Researcher: An arginine, the only one in a largely helical patch, marks this site on the Stress responsive A/B Barrel Domain from Paracoccus.

The target is: MLRHIVMFNLKDGVARDDPRVDKAVRMIAALPDQIDSVVEAELGWDTSRKPHSLDYATLWKFHDAEGLARYSAHPAHLAVLEATRDIFDAKIADYLLTE

The starting nanobody is: QVQLVESGGGLVQAGGSLRLSCTASGYDFSKLTMAWYRQAPGKERELVAAIFTDGATDYADSVKGRFTISRDNTKNTVSLQMDSLKPEDTAVYYCNAVLVEDWDSDVDQFWGQGTQVTVSS

Predicted complex (target, then binder):
Amino acid sequence: MLRHIVMFNLKDGVARDDPRVDKAVRMIAALPDQIDSVVEAELGWDTSRKPHSLDYATLWKFHDAEGLARYSAHPAHLAVLEATRDIFDAKIADYLLTE
Amino acid sequence: QVQLVESGGGLVQAGGSLRLSCTASGYDFSKLTMAWYRQAPGKERELVAAIFTDGATDYADSVKGRFTISRDNTKNTVSLQMDSLKPEDTAVYYCNAVLVEDWDSDVDQFWGQGTQVTVSS
């Protein structure tokens, strides 16, 4: 099993209530229903609002590296990348699950 | 750097068949996710079918059971067999290649120039 984590910060000048942000987050939330290699997904806005906090967190689970690659190349995910390009900066972590 | 050349478009009567072909060059074809998109006048471009590097496929609901995407890694081609064509399938069809070098930050897309498919009633 693989864990894929993407943490987002809003770009400078982008407000949390920007309609583009709401649309992008809804598109991200729809991915598990569109991409059958997604085993689990958990998504959420940061509630701590500290200076070192990120804004929006996403946690994904895949069976293996092929499932992860298929997610990355999937048209629904590509649409998300386009929707987020001008509003979010992303940082990524990937690791193997020991279970 | 990936170059895509499409062929096989044309005029066909409703109920007929066409086979689109797209040849890719400039990268290891086996590492490309390939897709066909289409755009009708006045409409947004939409996914028709995708074939991933592991051979898995995905189809738009409107074409399931009528269209078949396939790839030949020895010829660097992706094909779209279109059967039972309907007038609503009339569109410009675009070949698409996706290269994933890194997660979410290094996805590169490449597009062909498109080939017209016209289905007359």

How do they meet?

Modeller: The binder's CDR2 lies against that arginine, R70, and target H74 and P75, while CDR3 reaches target S72, A73, L78 and L81. Every structure and effect here is computed by a prediction model, with no binding measured.

Researcher: Take D54E+V98A+D104A. Binder D54 forms a salt bridge with target R70 near E66, V98 rests on target A73 and L78, and D104 has no steady partner.

Modeller: Predicted affinity falls sharply, and the mutant cannot be placed reliably. A longer acid may fit poorly, or alanine may leave a hydrophobic gap. The start remains the working design.

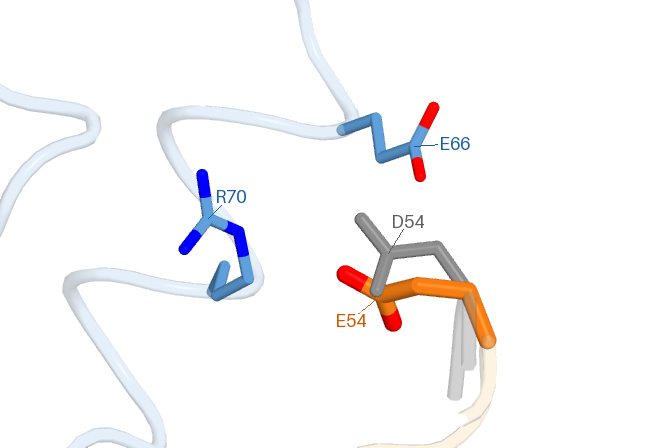
D54E beside target E66 and R70, with the old side chain gray, the new one orange and target residues blue. The close-ups each come from a single predicted structure, whose polar contacts are dashed; the text counts only contacts that most of the models share.

Researcher: What about D58L+W103P+S105I? Binder D58 hydrogen-bonds to target H74, W103 touches target D94, and S105 holds no contact.

Modeller: Predicted binding is improved, and this becomes the working design. L58 covers target H74 and P75, I105 meets target I92, and P103 grazes target H4, S72 and I92, though V107 leaves target L78. Added nonpolar contact plausibly helps, but no substitution is isolated.

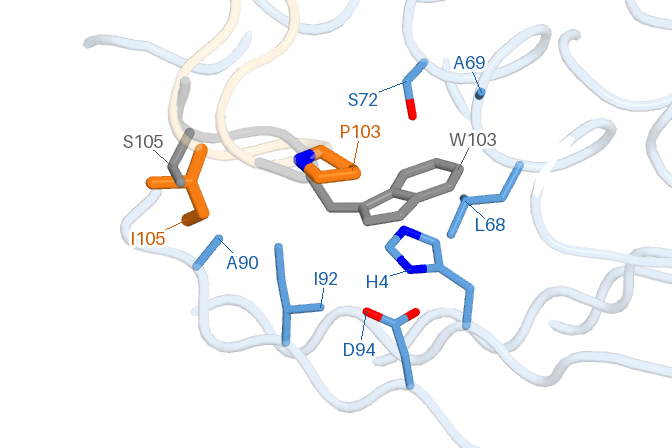
W103P and S105I with target H4, L68, A69, S72, A90, I92 and D94.

Researcher: And F52R+D104N+V107G? F52 lies on target R70, A73 and H74. D104 now hydrogen-bonds to target H4 and H77 and touches I92, while V107 meets target L81.

Modeller: This is predicted to destabilize the complex greatly, leaving no trustworthy arrangement. Arginine beside target R70 may be repelled, and glycine gives up a nonpolar side chain.

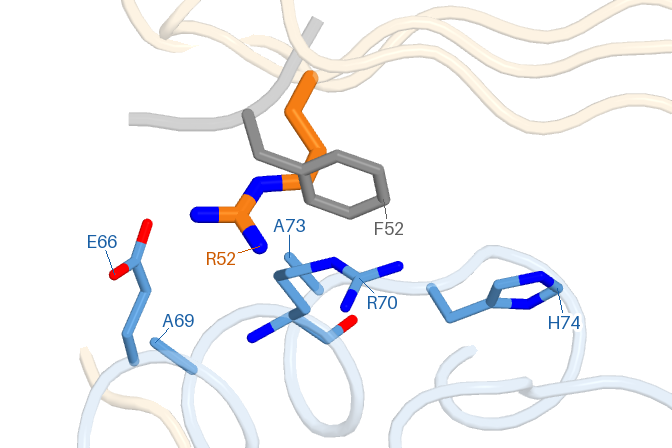
F52R with target E66, A69, R70, A73 and H74.

Researcher: D54Y+L58Q+P103I changes the salt bridge to target R70, the leucine on target H74 and P75, and the lightly touching proline. What happens?

Modeller: Predicted binding is greatly reduced. With no dependable placement, I can only suggest that losing both the charge pair and a hydrophobic contact is costly.

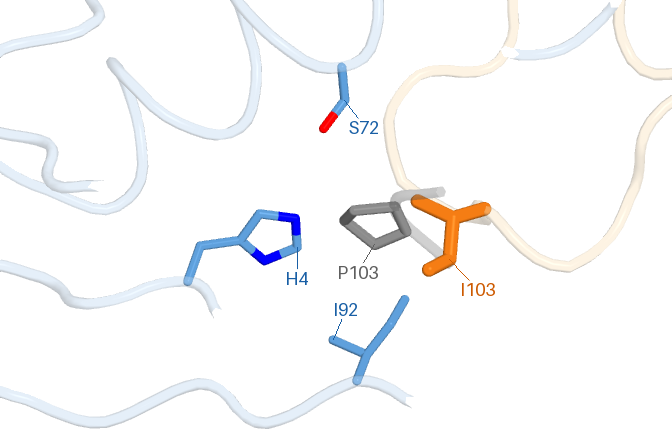
P103I, overlaid on the earlier pose, with target H4, S72 and I92.

Researcher: What does F52Y do alone, where the ring meets target R70, A73 and H74?

Modeller: Predicted binding is essentially unchanged, so F52 stays. Tyrosine keeps target R70 and A73 but not H74. The ring appears to do the work, with no net benefit from the hydroxyl.

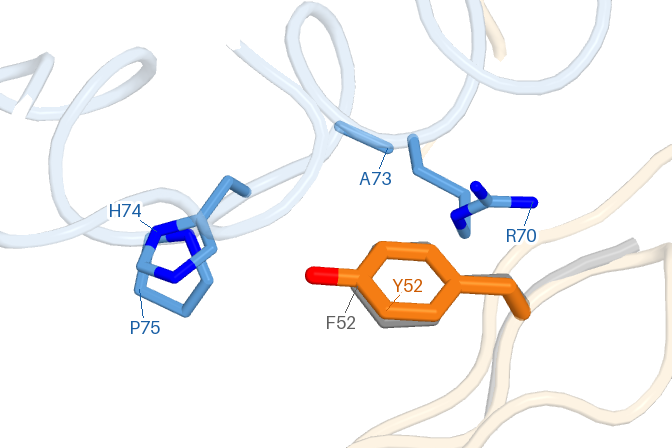
F52Y with target R70, A73, H74 and P75.

Researcher: And V107L, lengthening the CDR3 side chain that touches target L81?

Modeller: Predicted affinity falls. Leucine meets target L78 instead, and the binder shifts. Both side chains are hydrophobic, so size or branching probably matters here.

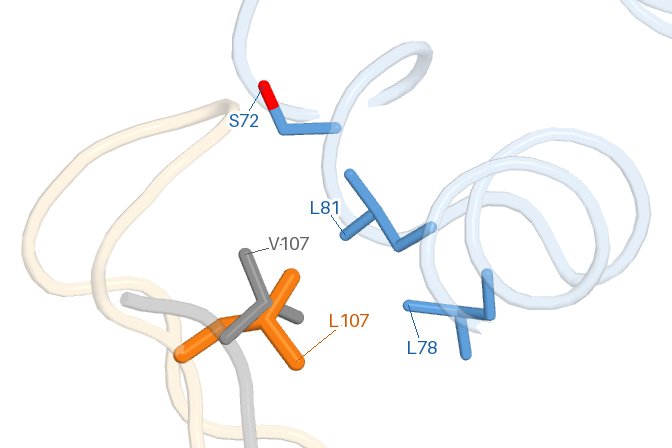
V107L with target S72, L78 and L81.

Researcher: F52L puts an aliphatic group in place of the ring on target R70, A73 and H74. How does it fare?

Modeller: It is predicted to destabilize the complex. L52 only brushes target H74. Binder A50 gains target P75, V107 gains target S72 and D54 moves away from target E66, but D104 loses both hydrogen bonds. Since tyrosine is tolerated, a flat ring may help seat the whole binder.

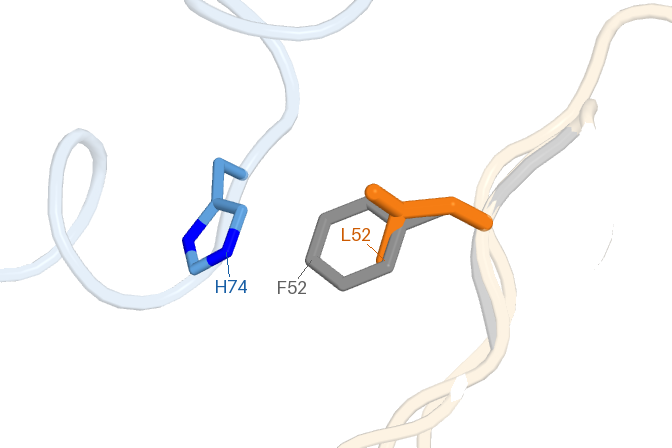
F52L with target H74, the old binder overlaid on the new pose.

Researcher: Consider D54T+D104E. These aspartates pair with target R70 and with target H4 and H77, respectively.

Modeller: Predicted binding is reduced. The binder sits differently, with T54 skimming target E82 and R85, and E104 finding no steady partner. Losing polar anchors in both loops may explain the move.

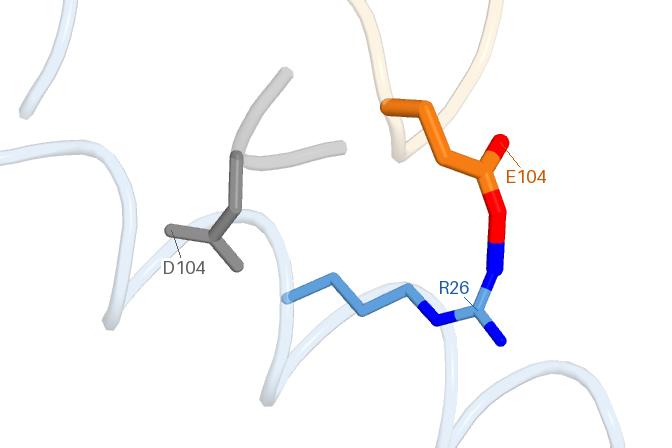
D104E with target R26, the old binder overlaid on the new pose.

Researcher: What of A56I, in CDR2? The alanine scarcely reaches target R70.

Modeller: Predicted affinity rises, and I56 joins the working design. It rests against target R70. Arginine has a long hydrocarbon stem as well as a charge, and the larger side chain probably buries more of it.

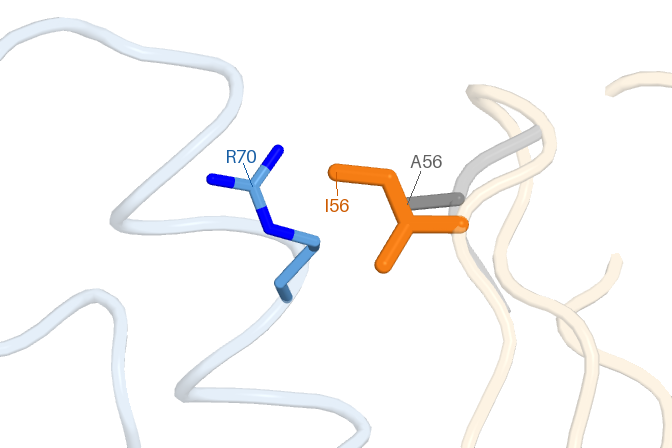
A56I with target R70.

Researcher: How about T33S+L58D+D104G? T33, in CDR1, touches target A73, and L58 covers target H74 and P75. D104 bonds to target H4 and H77 and contacts V6 and I92.

Modeller: The mutant is predicted to destabilize the complex. S33 hardly reaches target A73, D58 hydrogen-bonds to target H74, the G104 backbone bonds to target S72 and H77, and V107 regains target L78. Thinner packing at 33 and 58 could be responsible, though the effects cannot be separated.

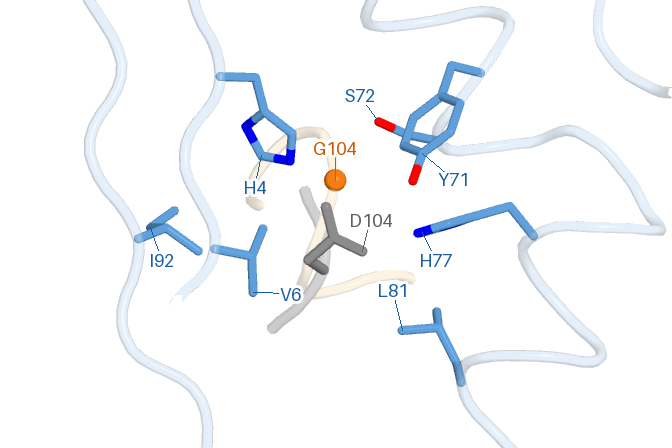
D104G with target H4, V6, Y71, S72, H77, L81 and I92.

Researcher: V100T+V107T puts hydroxyls into CDR3. V100 sits on target S72 and A73, and V107 on target L81. The result?

Modeller: Predicted affinity falls. T100 just grazes target S72, while T107 hydrogen-bonds to it and touches target L78. D104 loses its histidine bonds and nears the like-charged target D94, and I105 leaves target I92. The added polarity seems to rearrange the loop's contacts.

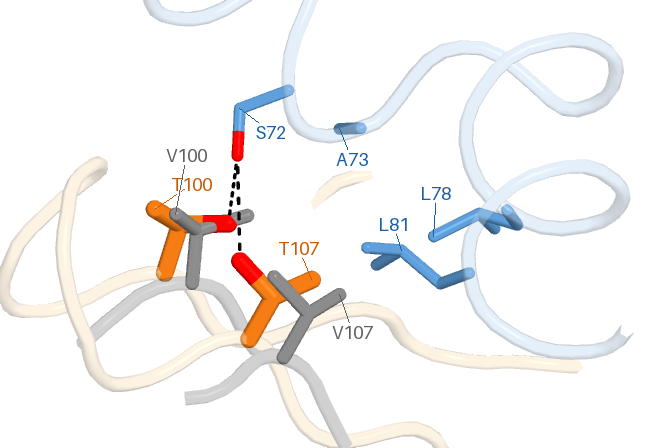
V107T and V100T with target S72, A73, L78 and L81.

Researcher: And F52Q+Q109Y, replacing the ring on target R70, A73 and H74 and the CDR3 glutamine against target L78?

Modeller: Predicted binding is severely reduced, and no reliable complex emerges. Losing the ring is a plausible cause, given F52L, but a bulky tyrosine at 109 may contribute.

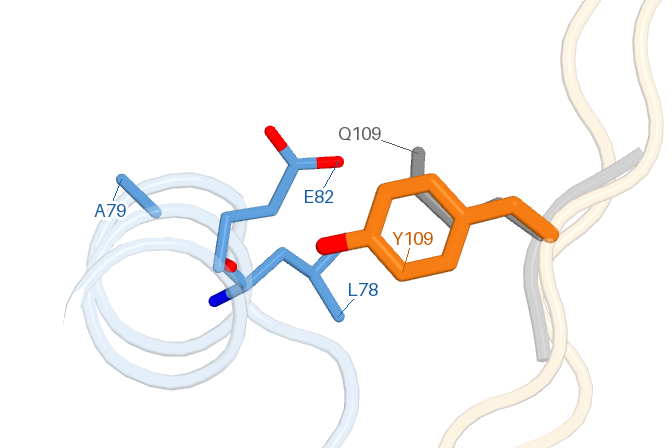
Q109Y, overlaid on the earlier pose, with target L78, A79 and E82.

Researcher: What about D54R+P103R+D104T? D54 pairs with target R70, P103 now rests on target L68, and D104 bonds to target H4 and H77.

Modeller: Predicted affinity falls steeply, with the binder's position uncertain. Reversing the charge facing target R70 probably turns attraction into repulsion, and replacing proline may loosen CDR3.

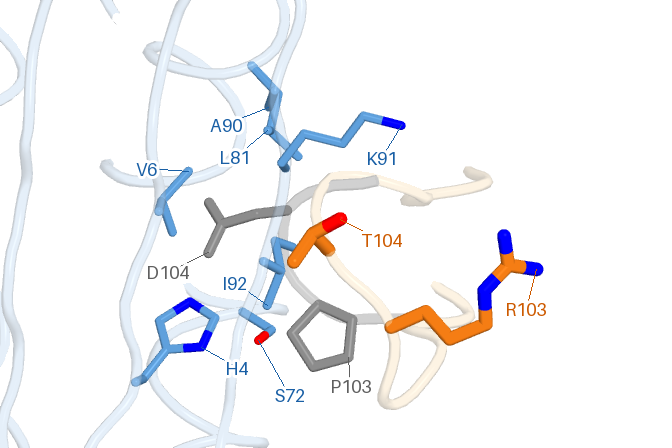
D104T and P103R, overlaid on the earlier pose, with target H4, V6, S72, L81, A90, K91 and I92.

Researcher: A50L+E101L changes one residue in CDR2 and one in CDR3, neither now in steady contact. What follows?

Modeller: The pair is predicted to stabilize the complex, and both enter the working design. L50 settles against target P75, which binder L58 relinquishes, while L101 still has no partner. Better coverage of the proline may be the reason, and the contacts do not explain any contribution from 101.

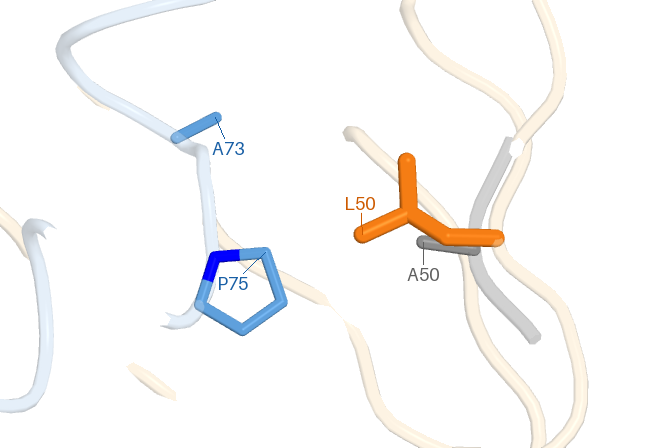
A50L with target A73 and P75.

Researcher: And D102Q+D104G? D102 has no lasting contact, while D104 now hydrogen-bonds to target H4, Y71 and H77 and touches V6.

Modeller: Predicted binding is improved, so both are carried forward. Q102 brushes target I92, the G104 backbone bonds to target S72 and H77, and V100 loses target A73. Glycine may allow a close approach without burying a charge. It also appears in an earlier mutant with reduced predicted binding, so it cannot take the credit alone.

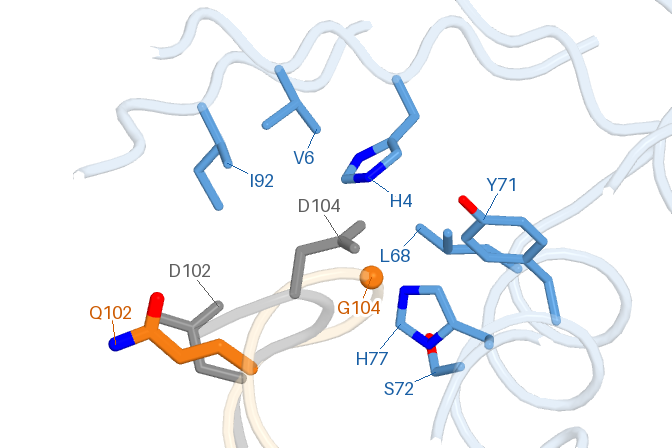
D104G and D102Q with target H4, V6, L68, Y71, S72, H77 and I92.

Researcher: What does T33M+V100S+Q109Y do? The old residues touch target A73, S72 and L78, respectively.

Modeller: It is predicted to destabilize the complex severely, and no credible placement results. Larger side chains at 33 and 109 might crowd the helical surface, while serine offers less packing. Q109Y is never seen alone, so its role stays uncertain.

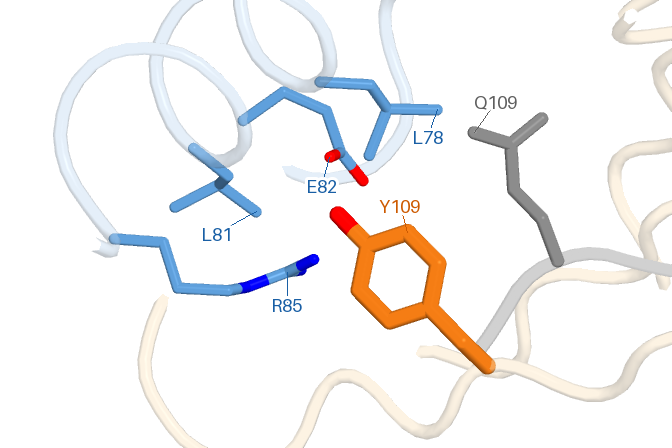
Q109Y with target L78, L81, E82 and R85.

Researcher: Which design is best overall?

Modeller: The one carrying A50L+A56I+D58L+E101L+D102Q+W103P+D104G+S105I. Its predicted binding is greatly improved over the start, and its interface is modelled with confidence.

Its sequence is: QVQLVESGGGLVQAGGSLRLSCTASGYDFSKLTMAWYRQAPGKERELVALIFTDGITLYADSVKGRFTISRDNTKNTVSLQMDSLKPEDTAVYYCNAVLVLQPGIDVDQFWGQGTQVTVSS

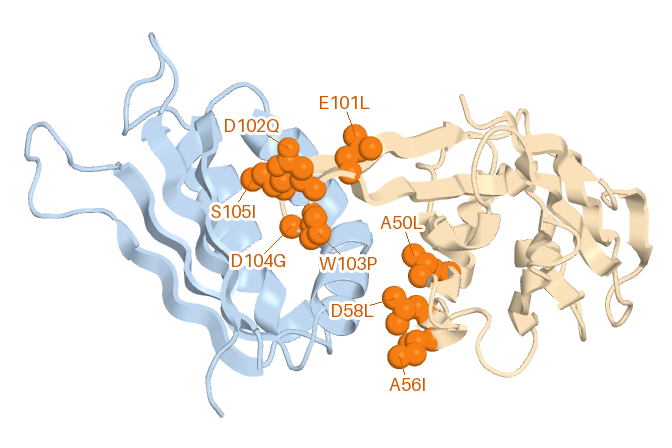
The final complex, with the target pale blue, the binder pale orange and side chains that differ from the start as orange spheres.

Researcher: So what does this target want from a binder?

Modeller: The predictions favor surrounding target R70 with an aromatic ring at binder position 52, aspartate at 54 and isoleucine at 56. Beside these, binder leucines at 47, 50 and 58 cover target P75 and H74, and T33 rests on target A73.

In CDR3 they favor compact valines at 98, 100 and 107, with Q109, along the target surface from S72 to L81. Proline at 103 meets target L68, glycine at 104 offers its backbone to target S72 and H77, and isoleucine at 105 reaches target I92 on a strand.

Single substitutions argue against leucine at 52 or 107. Less certainly, because they come in combinations, the predictions also disfavor positive charge facing target R70, other replacements of D54, smaller or polar substitutes for the valines, and tyrosine at 109.